Designing a minibinder against a putative bacteriocin transport accessory protein

The target is a putative bacteriocin transport accessory protein from Bacillota.

Target sequence: MKKFLLILLSLTLCACQTQTKSTTSTSKKACDVTSEEKTCNTKDDTKTNFNEISFDEAIQYFTQEKSDVLYFGFSSCPWCKEAKPILKKVAKENGIDIQYVKVRDEEKNRLYTDEQKAIIEPYIQDYMSNNDEGVLTLYVPLVLVVKDGKVVDGHEGTLESHDATERKMTDDEKKELTKIYTKLMSEAN

Starting binder: MTEEERALLARLLRRAANGSLPGPGYSPRNRAVLRKTPEGRELLRRYRERRARTGRTTPPAYAA

Computed backbone of the complex, before any changes:
């Protein structure tokens, strides 16, 4: 009889110290943890479908032949500010999680090294551009569809007609970028 | 064309086919390779057209 009170306290525990592994044995036993975890994850994960990863973790997608959608950007990047909301919407509509590679901090200091760039470059160079000095450069926002450690499609920047330092995208430009990102999400799975 | 030049051309063509525009910073070497094929010349035309329209030599993006 008193076992019910302990079980209820364990359930209030979602963060409880008592039985991290033990909560695996909820009542419907056969479908207890698996089904409920999927439901819970869908709710909270949907609100944060941009999972921040390190530059080294991004490299591992190539060296370990992993598959996912990578987004390189940062919060104070003018082009990224306009592109990221569109990418989030399209990814959410297609049930795609995005791995967010934050490449600069709020003060625009780089969060990756020249060595890390040299390592990833052979894998992603088809979606990089030369700068005015002829140096292959990581331009952001950058969206890459990665399958088994290879980039199968991607998109660099916003649109050729758009300069985020001068103005925001028009509605037609947003529709075009939406179309581009929708194609990428359809190729992710 | 050399093996290296063929590999470079294939990379540049694949980029364009994947919906990414050709990089505006084509080096003299890249331009020399692109001029050697009809497909490469078309990429050069699109690049010049973008420059004439926009005045920019870099993509519509931040150099991270």
């Amino acid at each position: 009889m008193k076992k019910f009170l302990l079980i209820l306290l364990s359930l209030t525990l979602c963060a409880c110290q008592t039985q991290t592994k033990s909560t695996t044995s909820t009542s419907k036993k056969a479908c207890d943890v698996t089904s409920e975890e999927k439901t819970c994850n869908t709710k909270d994960d949907t609100k944060t479908n941009f999972n921040e990863i390190s530059f080294d973790e991004a490299i591992q997608y190539f060296t370990q032949e992993k598959s996912d959608v990578l987004y390189f950007g940062f919060s104070s990047c003018p082009w990224c500010k306009e592109a990221k909301p569109i990418l989030k919407k399209v990814a959410k509509e297609n049930g795609i999680d995005i791995q967010y590679v934050k490449v600069r901090d709020e003060e625009k200091n780089r969060l990756y090294t020249d060595e890390q760039k040299a390592i990833i470059e052979p894998y992603i160079q088809d979606y990089m551009s030369n700068n005015d000095e002829g140096v292959l450069t990581l331009y952001v926002p950058l969206v890459l569809v990665v399958k088994d450690g290879k980039v199968v499609d991607g998109h660099e920047g916003t649109l050729e007609s758009h300069d985020a330092t001068e103005r925001k995208m028009t509605d037609d430009e947003k529709k075009e970028l939406t179309k581009i990102y929708t194609k990428l999400m359809s190729e992710a799975n | 064309m050399t093996e290296e030049e063929r590999a470079l051309l294939a990379r540049l063509l694949r980029r364009a086919a994947n919906g990414s525009l050709p990089g505006p910073g084509y080096s003299p070497r890249n331009r020399a390779v692109l001029r050697k094929t009809p497909e490469g010349r078309e990429l050069l035309r699109r690049y010049r057209e973008r420059r004439a329209r926009t005045g920019r030599t870099t993509p519509p993006a931040y150099a991270a």

Every structure and every statement about binding here is computed rather than measured.

1. We begin with lysine in place of the binder's Arg50, in helix 3, and lysine in place of Pro59 and valine in place of Tyr62, in its tail. The predicted verdict is reduced binding against the starting design, our incumbent. Tyr62 packs against the target's Phe74, Pro78, Trp79 and Arg104, a spread that valine may be too short to cover. But the variant has no reliable pose, so we cannot single out a cause.

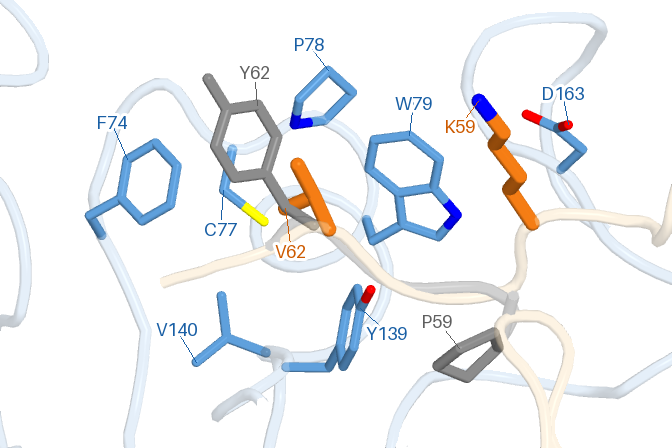
Valine in place of Tyr62 and lysine in place of Pro59 near target Phe74, Trp79 and Tyr139, with old side chains gray, new ones orange and target residues blue. Here and below, any dashes link polar atoms that lie close in one sampled model; a bond that most other predictions lack is treated as absent in the text.

2. With tyrosine in place of Arg15 in helix 1, and lysine in place of Ala61 and arginine in place of Ala63 in the tail, the binder is predicted to underperform the incumbent. Its pose is uncertain. Tyrosine cannot reproduce Arg15's salt bridge to target Glu156, and long, charged side chains may fit poorly where the alanines rest on target Tyr139.

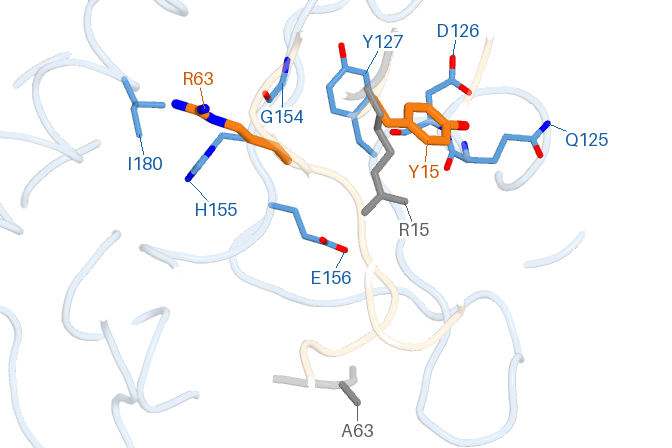
Tyrosine in place of Arg15 and arginine in place of Ala63, laid onto the earlier pose, with target Asp126, Tyr127 and Glu156.

3. The binder bearing lysine in place of Arg56, tryptophan in place of both Ala61 and Ala64, and glycine in place of Tyr62, all in the tail, is expected to stick worse than the incumbent. No convincing pose emerges. Glycine removes the ring at 62, while tryptophan may crowd the spot where Ala64 nestles against target Val103, Leu138 and Val140.

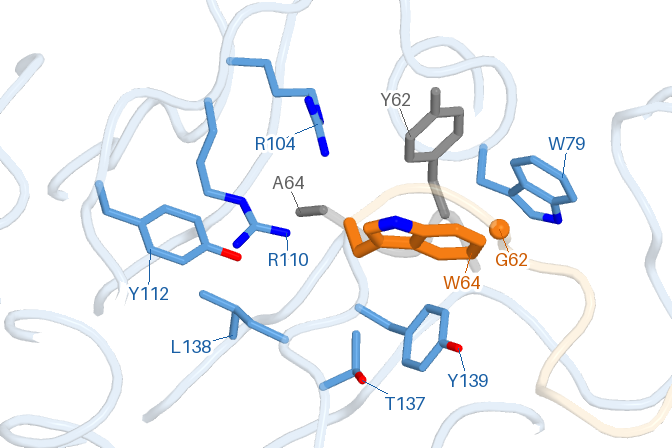
Tryptophan in place of Ala64 and glycine in place of Tyr62, with target Trp79, Arg104 and Leu138.

4. Next come leucine in place of Arg14, phenylalanine in place of Leu21 in the loop after helix 1, asparagine in place of Arg56 and isoleucine in place of Ala64. The predicted verdict is reduced binding, again without a dependable pose. The arginines form salt bridges to target Asp126 and Asp163, respectively, which neutral replacements cannot supply. Isoleucine may also be too bulky at 64.

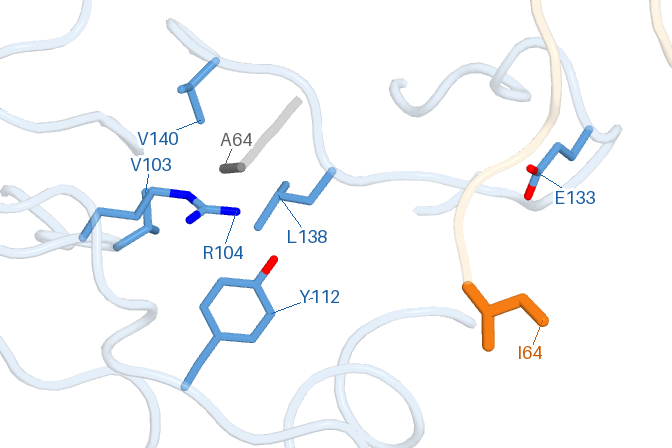
Isoleucine in place of Ala64, laid onto the earlier pose, with target Val103, Leu138 and Val140.

5. With asparagine in place of Ser20 and serine in place of Gly23, both in that same loop, the binder roughly matches the incumbent in predicted binding. Asn20 packs on target His155 and Glu156 and hydrogen-bonds to the latter's backbone, but Arg56 loses its salt bridge to target Asp163. Gain and loss may cancel, and we keep the starting design.

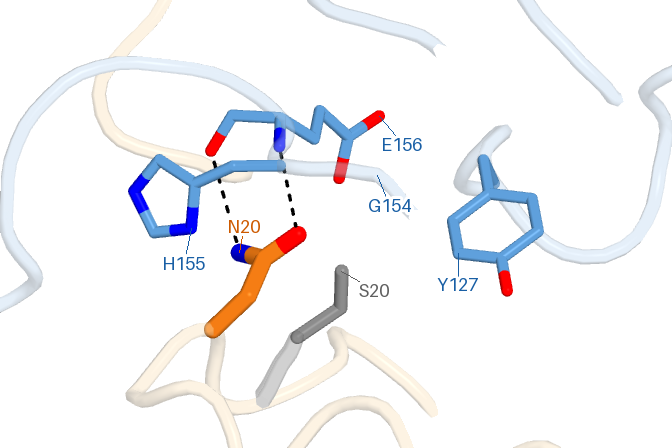
Asparagine in place of Ser20, with target His155 and Glu156.

6. The binder bearing aspartate in place of Asn30 in helix 2, arginine in place of Pro59 and threonine in place of Pro60 is predicted to stick far better than the incumbent. The pose shifts. Asp30 gains a hydrogen bond to target Asn130. Arg59 leaves proline's site by target Tyr139 and hydrogen-bonds to target Thr165 and, through backbone contacts, to Trp79 and Asp163. Thr60 preserves the pairing with target Thr158. Removing the rigid prolines may let the tail settle, though credit is shared. This variant becomes the incumbent.

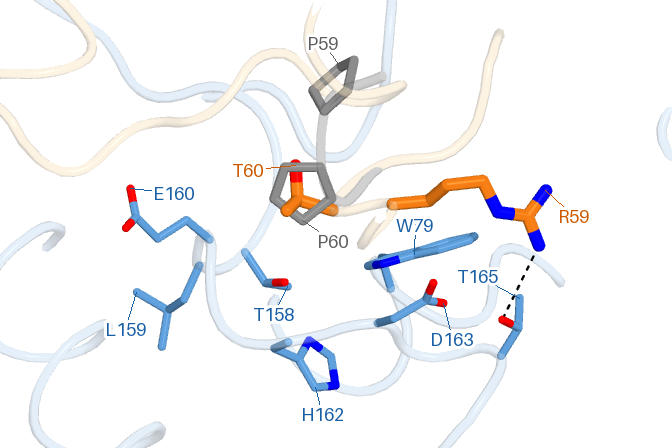
Threonine in place of Pro60 and arginine in place of Pro59, with target Trp79, Thr158, Asp163 and Thr165.

7. Now take arginine in place of Asn18 in helix 1, alanine in place of Arg56 and proline in place of Ala63. The predicted verdict is reduced binding. Arg18 gains a salt bridge to target Asp126, and Pro63 keeps alanine's contacts. However, position 56 gives up its salt bridge to target Glu166, and Arg59 its backbone hydrogen bond to target Asp163. A new ion pair evidently guarantees nothing.

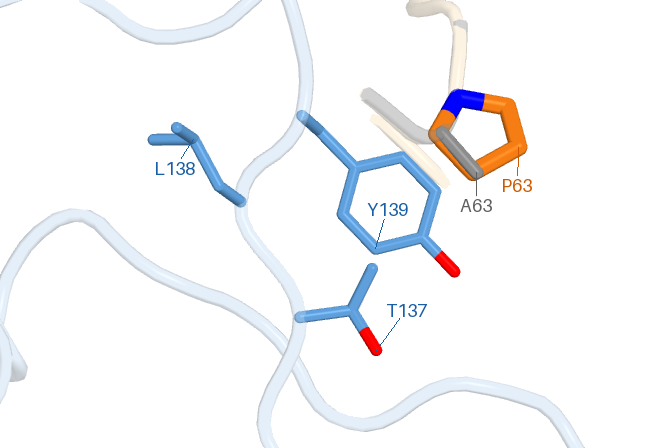
Proline in place of Ala63, with target Thr137, Leu138 and Tyr139.

8. With lysine in place of Arg15, alanine in place of Arg56, isoleucine in place of Tyr62 and proline in place of Ala63, the binder is predicted to outperform the incumbent. Lys15 retains the salt bridge to target Glu156. Ile62 packs on target Phe74, Cys77 and Trp79 and keeps the backbone pairing with Val140. Ala56 and Pro63 also appeared in the previous variant, so their effect seems to depend on their company. The contacts do not clearly explain the gain. All four replacements carry forward.

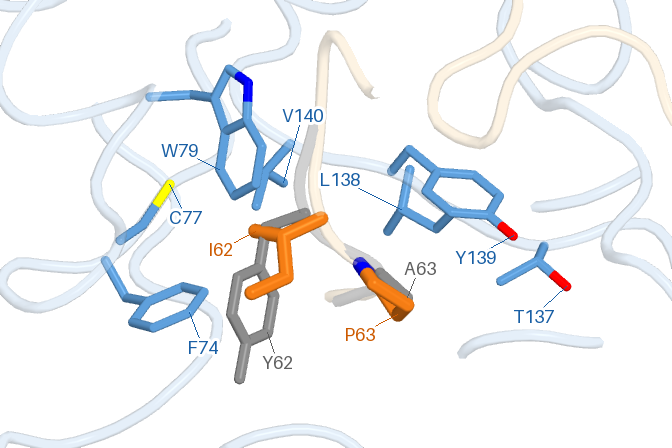
Isoleucine in place of Tyr62 and proline in place of Ala63, with target Phe74, Cys77, Trp79 and Tyr139.

9. The binder bearing alanine in place of Arg14 and methionine in place of Pro28, in helix 2, is expected to stick far worse than the incumbent. Arg14 packs on target Asp126 and Pro28 on target Asp132, and neither replacement holds a steady contact. Losing a positive charge beside an acid, or a proline that may shape the helix's start, could each contribute.

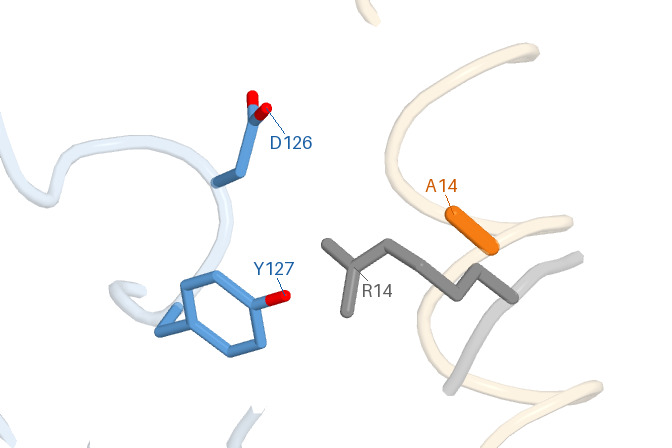
Alanine in place of Arg14, with target Asp126 and Tyr127.

10. We turn to tyrosine in place of Arg11 in helix 1, serine in place of Arg59 and phenylalanine in place of Ala64. The predicted verdict is greatly reduced binding, with no trustworthy pose. Tyrosine lacks the charge for Arg11's salt bridge to target Asp126, and phenylalanine again asks the snug site at 64 to take something large.

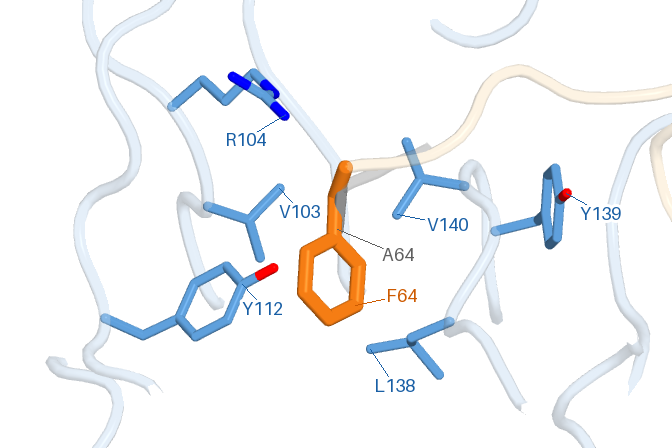
Phenylalanine in place of Ala64, with target Val103, Tyr112 and Leu138.

11. With phenylalanine in place of Leu21 and tyrosine in place of Ile62, the binder is predicted to outperform the incumbent by a wide margin. The restored tyrosine reaches target Arg104 while still packing on Phe74 and Trp79, an aromatic neighborhood that should suit a ring. Phe21 only grazes target Glu160, so tyrosine is the likelier contributor, although it is not tested alone and helix 1's contacts also rearrange. We keep both replacements.

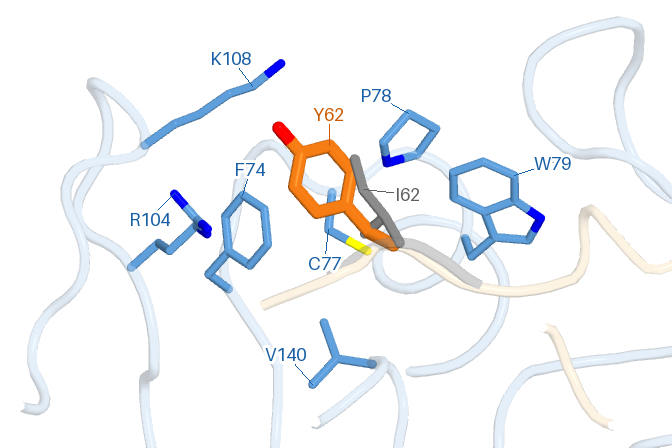
Tyrosine in place of Ile62, with target Phe74, Trp79 and Arg104.

12. The binder bearing glutamine in place of Asn18, isoleucine in place of loop residue Pro22, valine in place of Ala56 and alanine in place of Tyr62 is predicted to stick far worse than the incumbent. Gln18 gains a hydrogen bond to target Tyr127. Ala62 keeps the backbone pairing but no longer reaches target Phe74 or Arg104, suggesting that this site needs filling. Arg11 also loses hydrogen bonds to the target backbone.

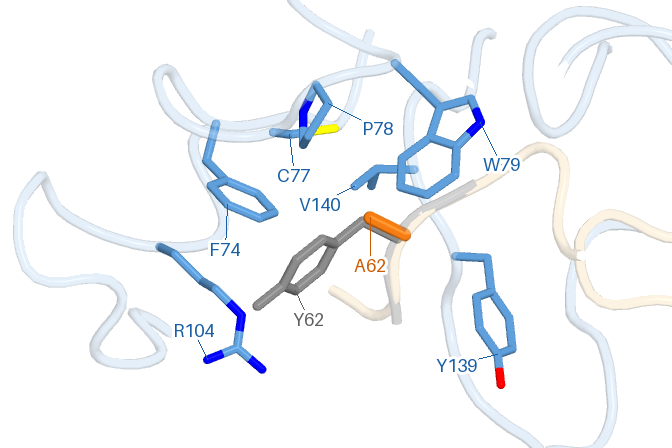
Alanine in place of Tyr62, with target Phe74, Trp79 and Arg104.

13. Consider histidine in place of Tyr47 in helix 3, with asparagine in place of Thr57, tyrosine in place of Arg59 and leucine in place of Ala61 in the tail. The predicted verdict is greatly reduced binding. Position 57 loses its backbone pairing with target Glu160. Tyr59 lacks arginine's salt bridge to target Asp163 and hydrogen bond to Thr165, and Leu61 meets target Trp79 instead of Tyr139. This stretch of tail appears dislodged.

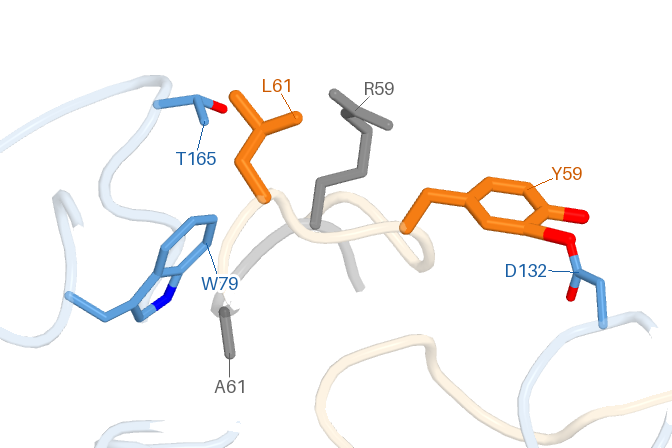
Tyrosine in place of Arg59 and leucine in place of Ala61, with target Trp79, Asp132 and Thr165 and the old binder laid onto the new pose.

14. With alanine in place of Arg11, lysine in place of Ala61 and tryptophan in place of Ala64, the binder is predicted to fall far short of the incumbent. Its placement is uncertain. Alanine cannot make Arg11's hydrogen bonds to the backbone of target Gln125 and Met128, and both small tail residues grow, plausibly beyond the room available.

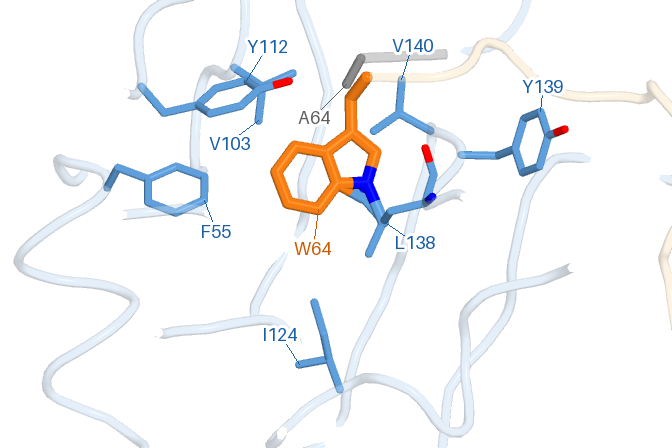
Tryptophan in place of Ala64, with target Val103, Tyr112 and Leu138.

15. The binder bearing asparagine in place of both Phe21 and Arg50, and glycine in place of Ala64, is expected to stick far worse than the incumbent. Asn50 loses the salt bridge to target Glu160. Gly64 keeps the backbone hydrogen bonds but loses the packing on target Val103, Leu138 and Val140, so even a methyl group may matter.

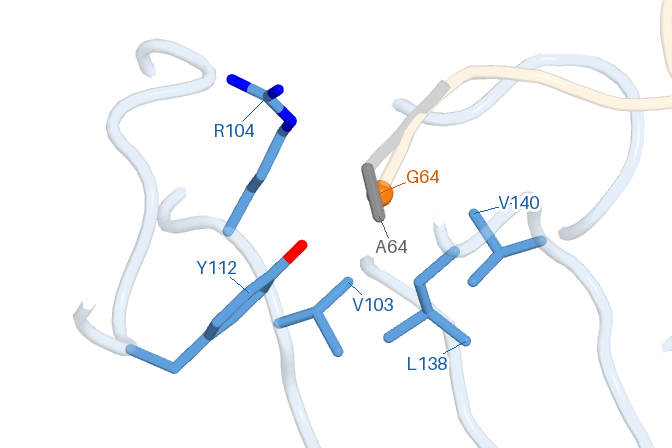
Glycine in place of Ala64, with target Val103, Leu138 and Val140.

16. Here we have alanine in place of Gly23, leucine in place of Ala56 and serine in place of Ala61. The predicted verdict is greatly reduced binding. Ala23 gains contact with target Glu156, and Ser61 still packs on target Tyr139. Leu56 loses the packing on target Glu160, while Arg11 and Arg14 loosen their hold around target Gln125 and Asp126. These changes do not readily explain so large a drop.

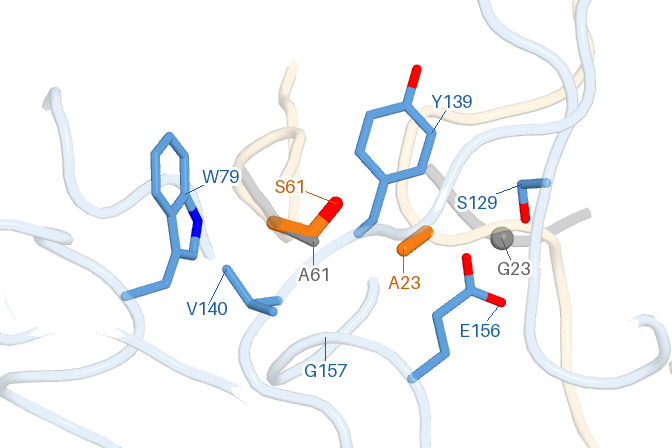
Serine in place of Ala61 and alanine in place of Gly23, with target Tyr139 and Glu156.

The best design is variant 11, with a confidently modelled interface and far better predicted binding than the start. It carries Lys15, Phe21, Asp30, Ala56, Arg59, Thr60 and Pro63, with Tyr62 restored.

Final binder: MTEEERALLARLLRKAANGSFPGPGYSPRDRAVLRKTPEGRELLRRYRERRARTGATTRTAYPA

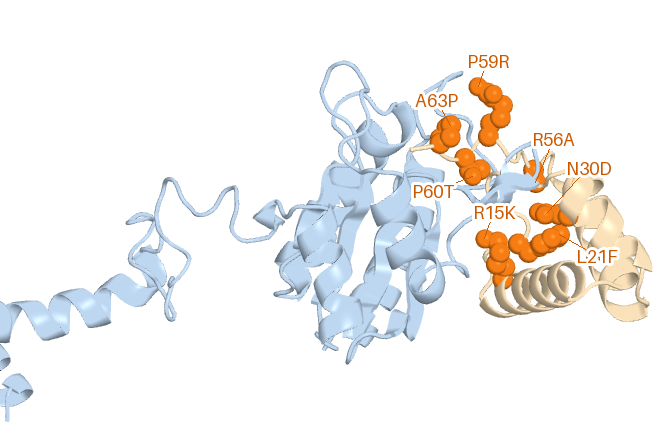
The whole final complex, with the target pale blue, the binder pale orange and side chains that differ from the start as orange spheres.

So what does this target want? The predictions favor an extended tail whose backbone pairs with target Glu160, Thr158, Val140 and Leu138. Along that tail they favor arginine at 59 beside target Asp163, threonine at 60, and compact residues at 61 and 63 against target Tyr139. Position 62 needs a substantial side chain, preferably tyrosine, against target Phe74, Trp79 and Arg104, and 64 suits alanine.

Elsewhere, they favor long, positive side chains at 11, 14 and 15, facing target Gln125, Asp126 and Glu156, and at 50, facing target Glu160. In helix 2, Pro28 and Asp30 meet target Asp132 and Asn130.

They discourage removing those positive charges, shrinking 62 to valine or smaller, enlarging 61, or making 64 either bulky or glycine. Since every variant combines replacements, each preference remains an inference.